# A nanobody against a DUF4125 protein from Desulfovibrionaceae

The site on this DUF4125 domain-containing protein posed a problem of mixed chemistry. Its helices and loops placed acidic and amide side chains beside leucines, methionines and aromatic rings, so a binder had to cover nonpolar surface without leaving buried polar groups unpartnered.

Target sequence: MSSRTQLVQDIIGIEWDMFSNVHNTGGKASCQNDREDFVIMRKSQFSIWGDDTLASYLADLVKAQQDRRNLMSEKYGFMMESTFPDEFAGIADQLPTVSPASMQLIEDIVTQHVLWKEELNSKYPVLGTLGRAARSTGDRMGMPSLETYMRAELKTYSPATIALVHEDTMQHKKQGRNDAMATLLAQVQQCGFSSLEEAEEYQKKMV

Starting nanobody (VHH): QVQLQESGGGLVQAGGSLRLSCAASGNTSSLSQAGWYRQAPGKEREFVAAIDWFDITYYADSVKGRFTISRDNAKNTVYLQMNSLKPEDTAVYYCASGVRFYWGQGTQVTVSS

The predicted pose of the binder on its target:
């Protein structure tokens, strides 16, 4: 098993424990299916990160366990700022503080991913319909956008991990790579498709 | 390939209610991210409602306040409660898994005036 594969497995193991503590998923068979979906989605996210970023995030998760923090709960809390602002006011003091320097890096990352998501939605409109909207316009009582979701997740990371995600993002931008498409490709490949084009064509048959 | 099975469609008068169910069969699918879509004759499929694995729910503007999506993880089932139905809600309703790209075969909802 490669060093990268082990990092991803360790990350997902801790994340699943945190996720399970937030939710009771019900019966044994349903719990196993939920974990399989969780793995698909998390592997897809991690497919765009470099090894240094994965190692730094694993360290964040281990430290969170030691500090009795649950990053899945914190992500929910940060998403509430946009989706349920009145409820957010009641929990804001319980969430980590994000420095202005880290916030600038977070906004750079989010801005780039929004642009990549808009490009993805234009090229693969049927697959895009199954996903989140790119921008947070009007998402207070609606589906949280990629913008809202990603901002919330990044706020749970250490400054070191945020900086590494930023470095990966800017390098991929320079290389002409679209990380929203790369993430979705990783997802559809785990589901038995060989390409985004194949997945898009399959989904068109359902329209 | 695993199919999702929708049920609960039918003919109803305007102002009435229906509850759709979407059951995932077997151990090979999950409804951790699931949604409802609909397609009227001659129209494109449109988003209706979705629920993610954080139990956060989403609705198209045309159904907000009238429709409610929910999930029963023990039964591996997602529901769509449709109230105050209008003739414009007439369509085939499809359940979908956002993670694994599964679709059901659909259930017809017809709302008479």
């Amino acid at each position: 098993m490669s060093s990268r594969t082990q990092l991803v497995q360790d990350i997902i193991g801790i994340e699943w424990d945190m996720f399970s503590n937030v939710h009771n998923t019900g019966g044994k068979a349903s719990c196993q299916n939920d974990r399989e979906d969780f793995v698909i989605m998390r592997k897809s996210q991690f497919s765009i990160w470099g090894d240094d970023t994965l190692a730094s995030y694993l360290a964040d998760l281990v430290k969170a366990q030691q500090d009795r923090r649950n990053l899945m709960s914190e992500k929910y809390g940060f998403m509430m700022e946009s989706t349920f602002p009145d409820e957010f006011a009641g929990i804001a003091d319980q969430l980590p503080t994000v420095s202005p320097a880290s916030m600038q890096l977070i906004e750079d990352i989010v801005t780039q991913h929004v642009l990549w998501k808009e490009e993805l939605n234009s090229k693969y409109p049927v697959l895009g319909t199954l996903g989140r909207a790119a921008r947070s316009t009007g998402d207070r009582m609606g589906m949280p956008s990629l913008e809202t979701y990603m901002r919330a997740e990044l706020k749970t990371y250490s400054p070191a991990t945020i900086a590494l995600v930023h470095e990966d993002t800017m390098q991929h931008k320079k290389q002409g790579r679209n990380d929203a498409m790369a993430t979705l490709l990783a997802q559809v490949q785990q589901c038995g498709f060989s390409s985004l084009e194949e997945a898009e064509e399959y989904q068109k048959k359902m329209v | 390939q695993v199919q999702l099975q929708e049920s609960g469609g039918g003919l109803v008068q305007a102002g009435g209610s229906l509850r759709l169910s979407c059951a995932a069969s077997g151990n090979t699918s999950s409804l951790s991210q699931a949604g409802w879509y609909r397609q009227a004759p001659g129209k494109e499929r449109e988003f209706v409602a979705a629920i993610d694995w954080f139990d956060i729910t989403y609705y198209a503007d045309s159904v907000k306040g009238r429709f409610t999506i929910s999930r029963d993880n023990a039964k591996n089932t997602v529901y769509l409660q449709m109230n105050s139905l209008k003739p414009e809600d007439t369509a085939v309703y499809y359940c979908a898994s956002g993670v694994r790209f599964y679709w059901g075969q659909g259930t017809q909802v017809t709302v008479s005036s």

All structures and binding effects described here were computed, and none was measured. Residues are numbered sequentially along each chain, not by an antibody scheme. Every substitution was in the binder, and each variant was built on and compared with the parent sequence, the best design up to that point.

## The CDR contacts across the site

The first variant combined p.Asn27Thr and p.Ser29Thr in CDR1, and its predicted affinity was about that of the parent sequence. Asn27 had only grazed the target's Asn33 and Glu36, while the backbone of Ser29 had hydrogen-bonded to Asn33. Both threonines merely brushed Asn33. The hydrogen bond apparently mattered little, and the parent was kept.

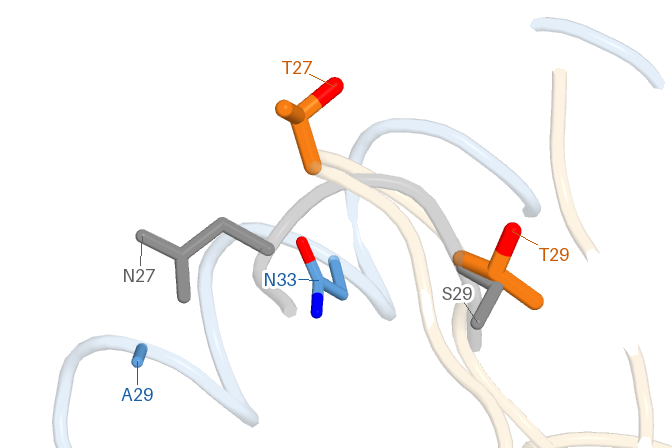
Substitutions p.Asn27Thr and p.Ser29Thr near target Ala29 and Asn33, with old side chains gray, new ones orange and target residues blue. In every panel, a dashed line is a polar contact in that particular model; the text follows the consensus of the predictions, so the two can differ.

With p.Ile56Leu in CDR2 and p.Phe101Leu in CDR3, the target was predicted to be held more tightly. Ile56 had lacked a consistent partner, whereas Leu56 rested against the target's Tyr76. Phe101 had lain on target Leu130, Leu184, Gln187 and Val188. The smaller Leu101 kept Leu130 and Gln187 and added a backbone hydrogen bond to Gln203.

Elsewhere, binder Tyr37 and Phe47 met target Thr129 and Met141, respectively. Binder Ser32 gained a hydrogen bond to target Asp34, while binder Ser30 lost its bond to Asp37. The nanobody may have settled differently, but neither substitution could be credited alone. Both were carried forward.

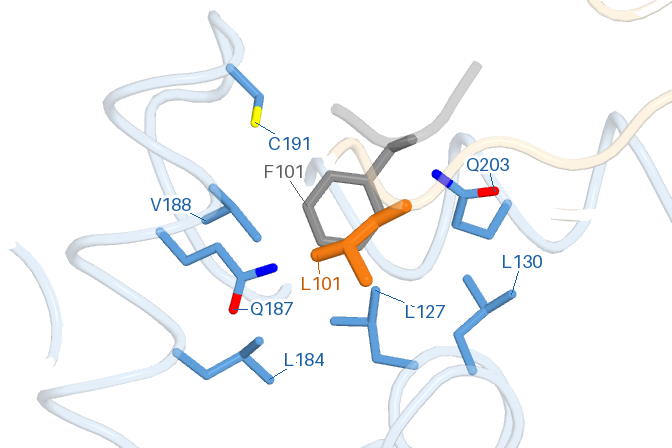
Substitution p.Phe101Leu among target Leu130, Leu184, Gln187, Val188 and Gln203.

## CDR3 at Glu36 and Asp37

In terms of predicted binding, p.Arg100Ile made the nanobody far inferior to the parent sequence. Arg100 had formed salt bridges with the target's Glu36 and Asp37 and leaned on Ile40, a natural role for a long side chain with a charged tip. Isoleucine offered nothing to the carboxylates, and this variant could not be placed reliably on the target.

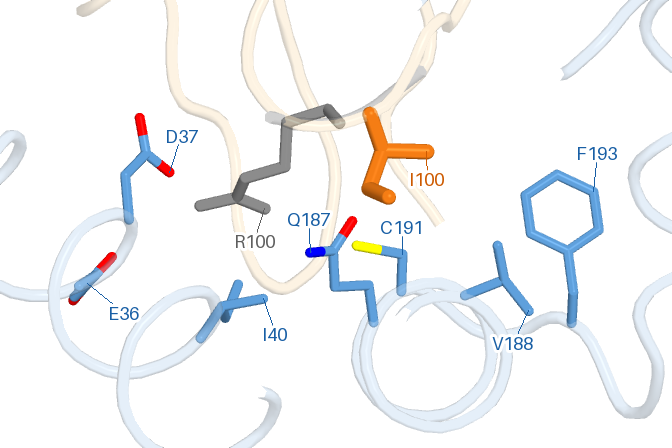
Substitution p.Arg100Ile beside target Glu36, Asp37 and Ile40.

Introducing p.Arg100Gly greatly loosened the modelled grip. Gly100 only skimmed target Gln187 and Cys191, with neither the salt bridges nor the Ile40 contact. A new hydrogen bond from binder Tyr37 to the backbone of target Thr129 did not compensate. Since glycine had no side chain to clash, the likely cause was the missing arginine interactions, perhaps compounded by a more flexible loop. Arg100 stayed.

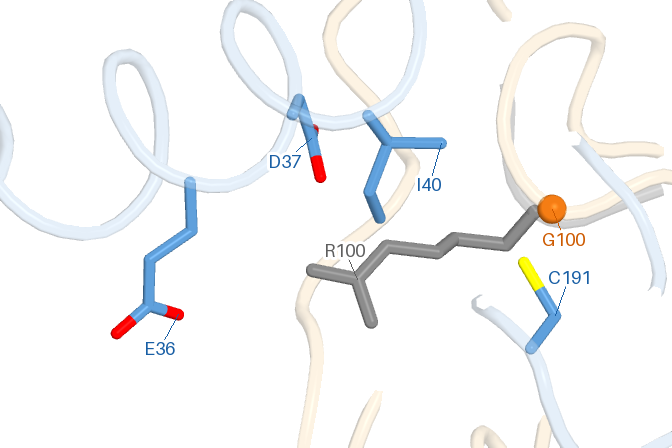
Substitution p.Arg100Gly beside target Glu36, Asp37, Ile40 and Cys191.

## CDR1 along Asn33, Asp34 and Asp37

Applied to the parent, p.Ser32Tyr was predicted to be detrimental to binding. The small hydroxyl of Ser32 had hydrogen-bonded to the target's Asp34 and Asp37. Tyrosine lay against those residues and reached Phe19 and Phe38, but lost the hydrogen bonds. Binder Thr28 and Asn73 gained backbone hydrogen bonds, while binder Tyr37, Ala50 and Tyr102 left target Thr129, Met143 and Tyr202. Covering carboxylates with a ring was probably a poor exchange, and the substitution was dropped.

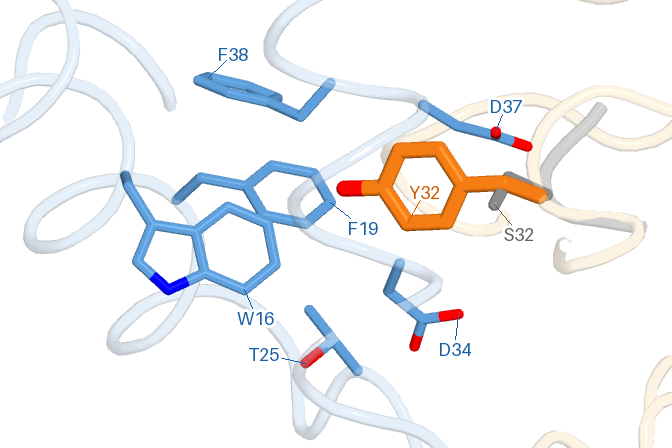
Substitution p.Ser32Tyr among target Phe19, Asp34, Asp37 and Phe38.

The p.Ser30Asn variant had seemingly the same computed affinity as the parent sequence. Binder Ser30 had rested on target Asn33 and, in this parent, hydrogen-bonded to Asp34. Asparagine kept only the Asn33 contact, which suggested that this hydrogen bond was dispensable.

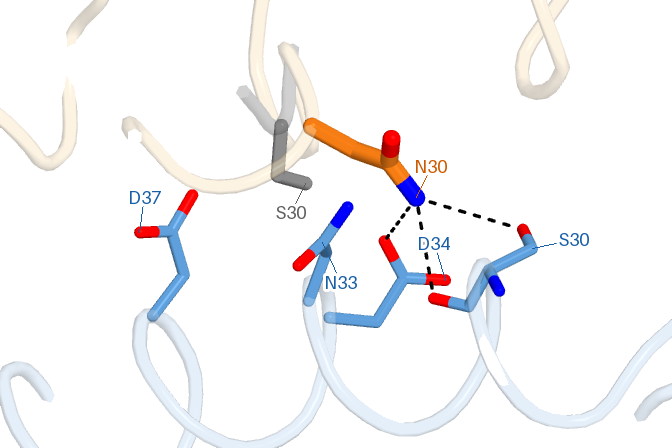
Substitution p.Ser30Asn near target Asn33, Asp34 and Asp37.

With p.Ser30Tyr in place, the target was expected to be held about equally tightly. Tyrosine likewise stayed against target Asn33 without bonding to Asp34, while binder Arg100 and Trp103 picked up contacts with target Cys191 and Val207. Position 30 appeared to have room for very different side chains without rewarding them, and the serine remained.

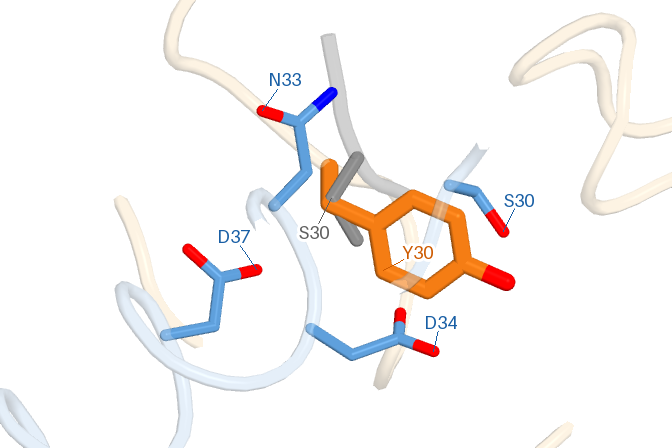
Substitution p.Ser30Tyr near target Asn33, Asp34 and Asp37.

## The Leu130 and Ile40 surfaces and their surroundings

Together, p.Asp52Asn in CDR2 and p.Leu101Glu in CDR3 left the binder far inferior to the parent sequence in predicted binding. Asp52 had been marginally in contact with the target's Tyr76, whereas Leu101 had sat against Leu130 and Gln187. The variant gave no dependable binding geometry. Placing a carboxylate on a largely nonpolar surface was the more plausible cause, although the substitutions were not tested separately. Neither was kept.

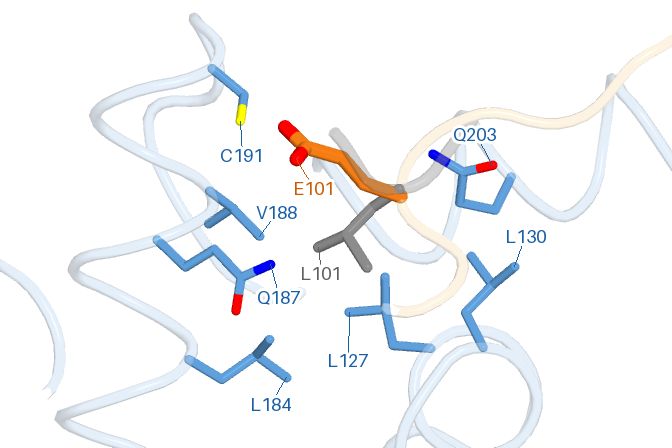
Substitution p.Leu101Glu, laid onto the earlier design's pose, among target Leu127, Leu130, Leu184, Gln187 and Val188.

Adding p.Ser32Gly in CDR1 and p.Tyr59Trp in CDR2 loosened the predicted grip. Glycine gave up the serine's hydrogen bonds to target Asp34 and Asp37, remaining only loosely near Asp34. Position 59 was peripheral both before and after: tyrosine had brushed target Arg140 and Met141, and tryptophan brushed Met141. Binder Tyr37 gained a hydrogen bond to the Thr129 backbone and Leu56 reached target Phe84, but Ala50 left Met143. The outcome fitted a need for the Ser32 hydroxyl, though the tryptophan may have contributed, and the pair was discarded.

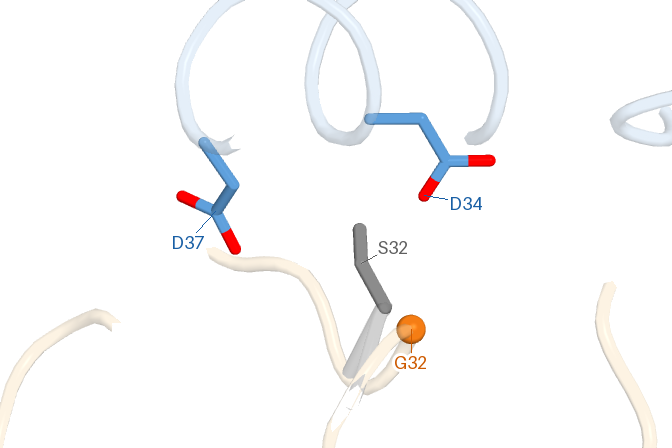
Substitution p.Ser32Gly beside target Asp34 and Asp37.

The combination of p.Arg100Phe and p.Leu101Phe was predicted to be severely detrimental. No trustworthy arrangement of the complex emerged, so new contacts could not be assigned. Phe101 had been accommodated in the starting design, which cast suspicion on the loss of Arg100 and its salt bridges to target Glu36 and Asp37. Crowding by adjacent rings was also possible. The parent was unchanged.

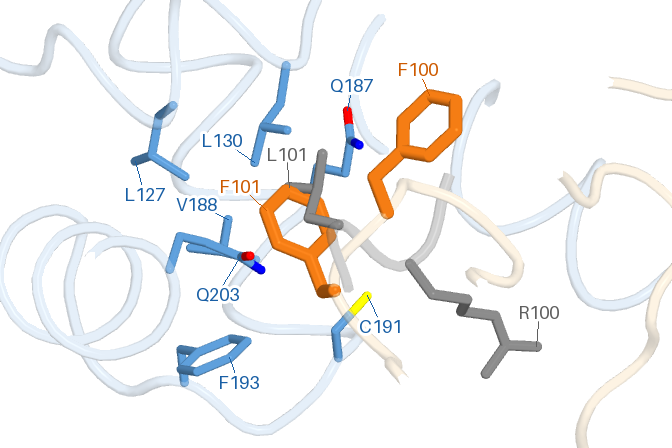
Substitutions p.Arg100Phe and p.Leu101Phe near target Leu130, Gln187, Val188, Cys191 and Phe193.

For the p.Val99Leu variant, computed affinity was far lower than for the parent sequence. Val99 in CDR3 had nestled against the target's Asp37, Ile40 and Met41, with its backbone hydrogen-bonded to Gln187. Leucine was just one carbon larger, yet the model could not position this variant with confidence. The space probably suited a short side chain branched close to the backbone.

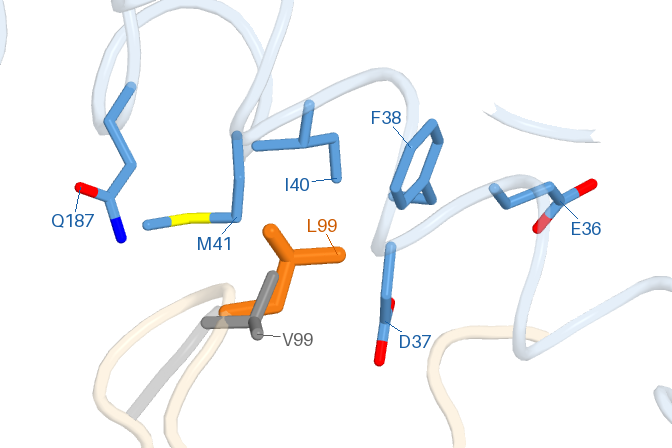
Substitution p.Val99Leu, laid onto the earlier design's pose, against target Asp37, Ile40, Met41 and Gln187.

With p.Val99Met, the target was predicted to be held much more weakly. Methionine was nonpolar and more flexible than leucine, but its placement was also uncertain, leaving no reliable counterpart to the valine's contacts with target Ile40 and Met41. Both results pointed to a size or shape limit that hydrophobicity could not overcome. Val99 was retained.

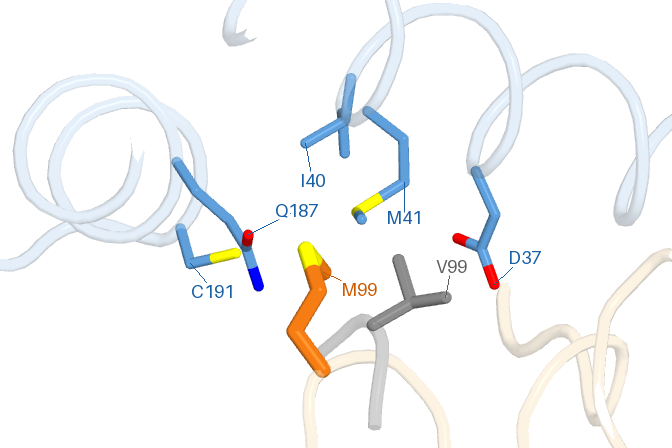
Substitution p.Val99Met against target Asp37, Ile40, Met41 and Gln187.

As for p.Arg100Leu, it made the binder inferior to the parent sequence in predicted binding. Leucine formed no salt bridges and only grazed target Ile40 and Cys191. Binder Gln1 and Leu101 gained contacts with target Phe193 and Leu184, but Ser32 lost its bond to Asp34, and binder Tyr37 and Ala50 lost their packing. The penalty was milder than with isoleucine or glycine, for reasons the contacts did not settle. Every replacement had removed the positive charge, and the arginine again stayed.

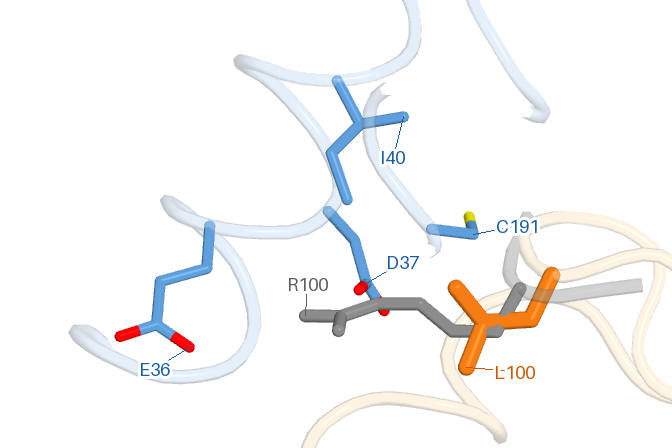
Substitution p.Arg100Leu beside target Glu36, Asp37, Ile40 and Cys191.

## The loop from Arg140 to Pro144

Introducing p.Gly98Gln in CDR3 improved the modelled grip. Gly98 had made a backbone hydrogen bond to the target's Gln187, whereas glutamine lay against Met143. Binder Ser30 regained its hydrogen bond to target Asp37 and Arg100 reached Cys191, although Phe54 lost contact with target His23. The new side chain may have filled empty space or steadied the loop, since glutamine allows less backbone freedom than glycine. This variant became the parent sequence.

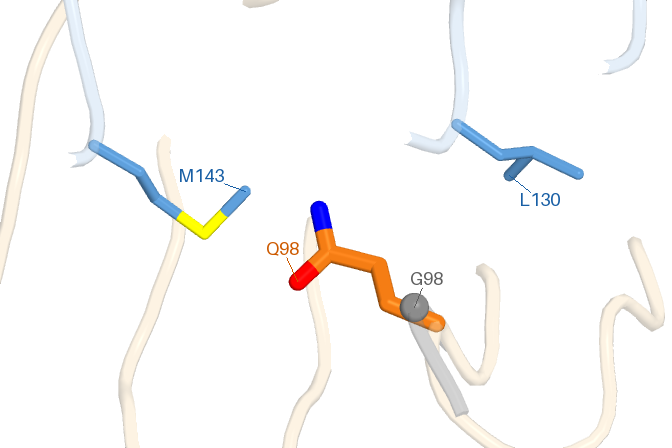
Substitution p.Gly98Gln near target Leu130 and Met143.

Applied to that parent, p.Tyr58Ala in CDR2 was predicted to be beneficial. Tyr58 had spread over the target's Gly142, Met143 and Pro144, while the small alanine touched Arg140 instead. Framework residue Phe47 took up contact with Met143 as Gln98 relinquished it. Removing the ring may have let the target loop settle against the framework. The shift also suggested that any lasting value of Gln98 did not depend on touching Met143. The substitution was carried forward.

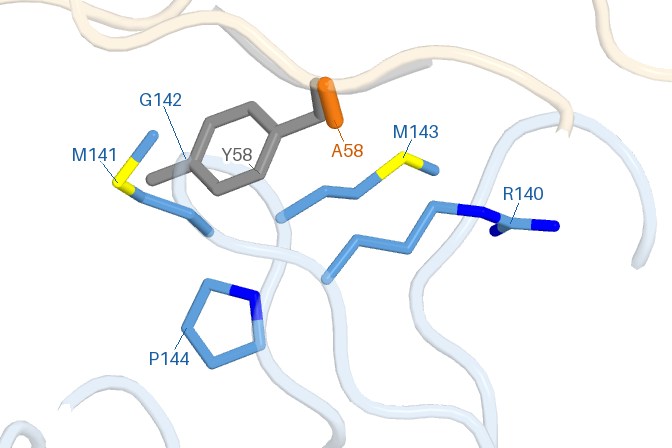
Substitution p.Tyr58Ala beside target Arg140, Met141, Gly142, Met143 and Pro144.

## The assembled interface

The best design overall carried p.Ile56Leu, p.Tyr58Ala, p.Gly98Gln and p.Phe101Leu. It was predicted to bind far better than the starting nanobody, and its interface was modelled with confidence.

Final sequence: QVQLQESGGGLVQAGGSLRLSCAASGNTSSLSQAGWYRQAPGKEREFVAAIDWFDLTAYADSVKGRFTISRDNAKNTVYLQMNSLKPEDTAVYYCASQVRLYWGQGTQVTVSS

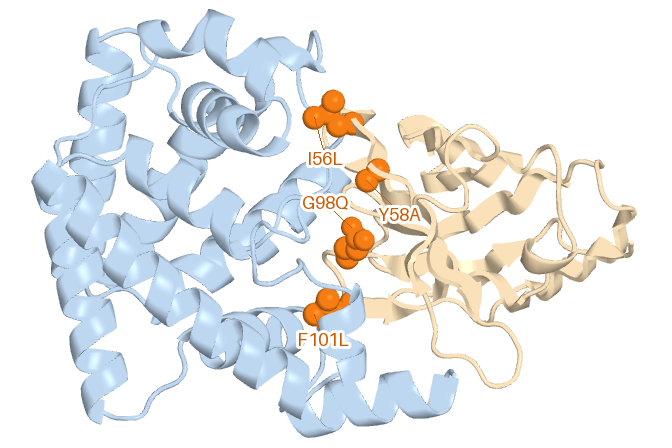
The whole final complex, with the target pale blue, the binder pale orange and side chains that differ from the start as orange spheres.

## What the predictions favored

The predictions favored a CDR3 with compact valine at 99 against target Ile40 and Met41, and arginine at 100, whose salt bridge to Asp37 persisted in the final design. They favored a nonpolar residue at 101 against target Leu130, with leucine selected alongside Leu56, and glutamine over glycine at 98.

Around that core, a small hydrogen-bonding serine suited binder position 32 beside target Asp37, and alanine suited position 58 at the Arg140 loop. Binder Trp53 and Phe54 covered the aromatic surface around target Phe19, while framework Tyr37, Phe47 and Trp103 met target Thr129, Met143 and Leu130. These aromatic residues were never varied, so their necessity remained untested. Binder positions 27, 29 and 30 tolerated the changes tried without gain.

The changes to avoid, according to the predictions, were an uncharged residue at 100, a longer side chain at 99, a bulky ring at 32 and, less certainly, glycine at 32 or an acid at 101.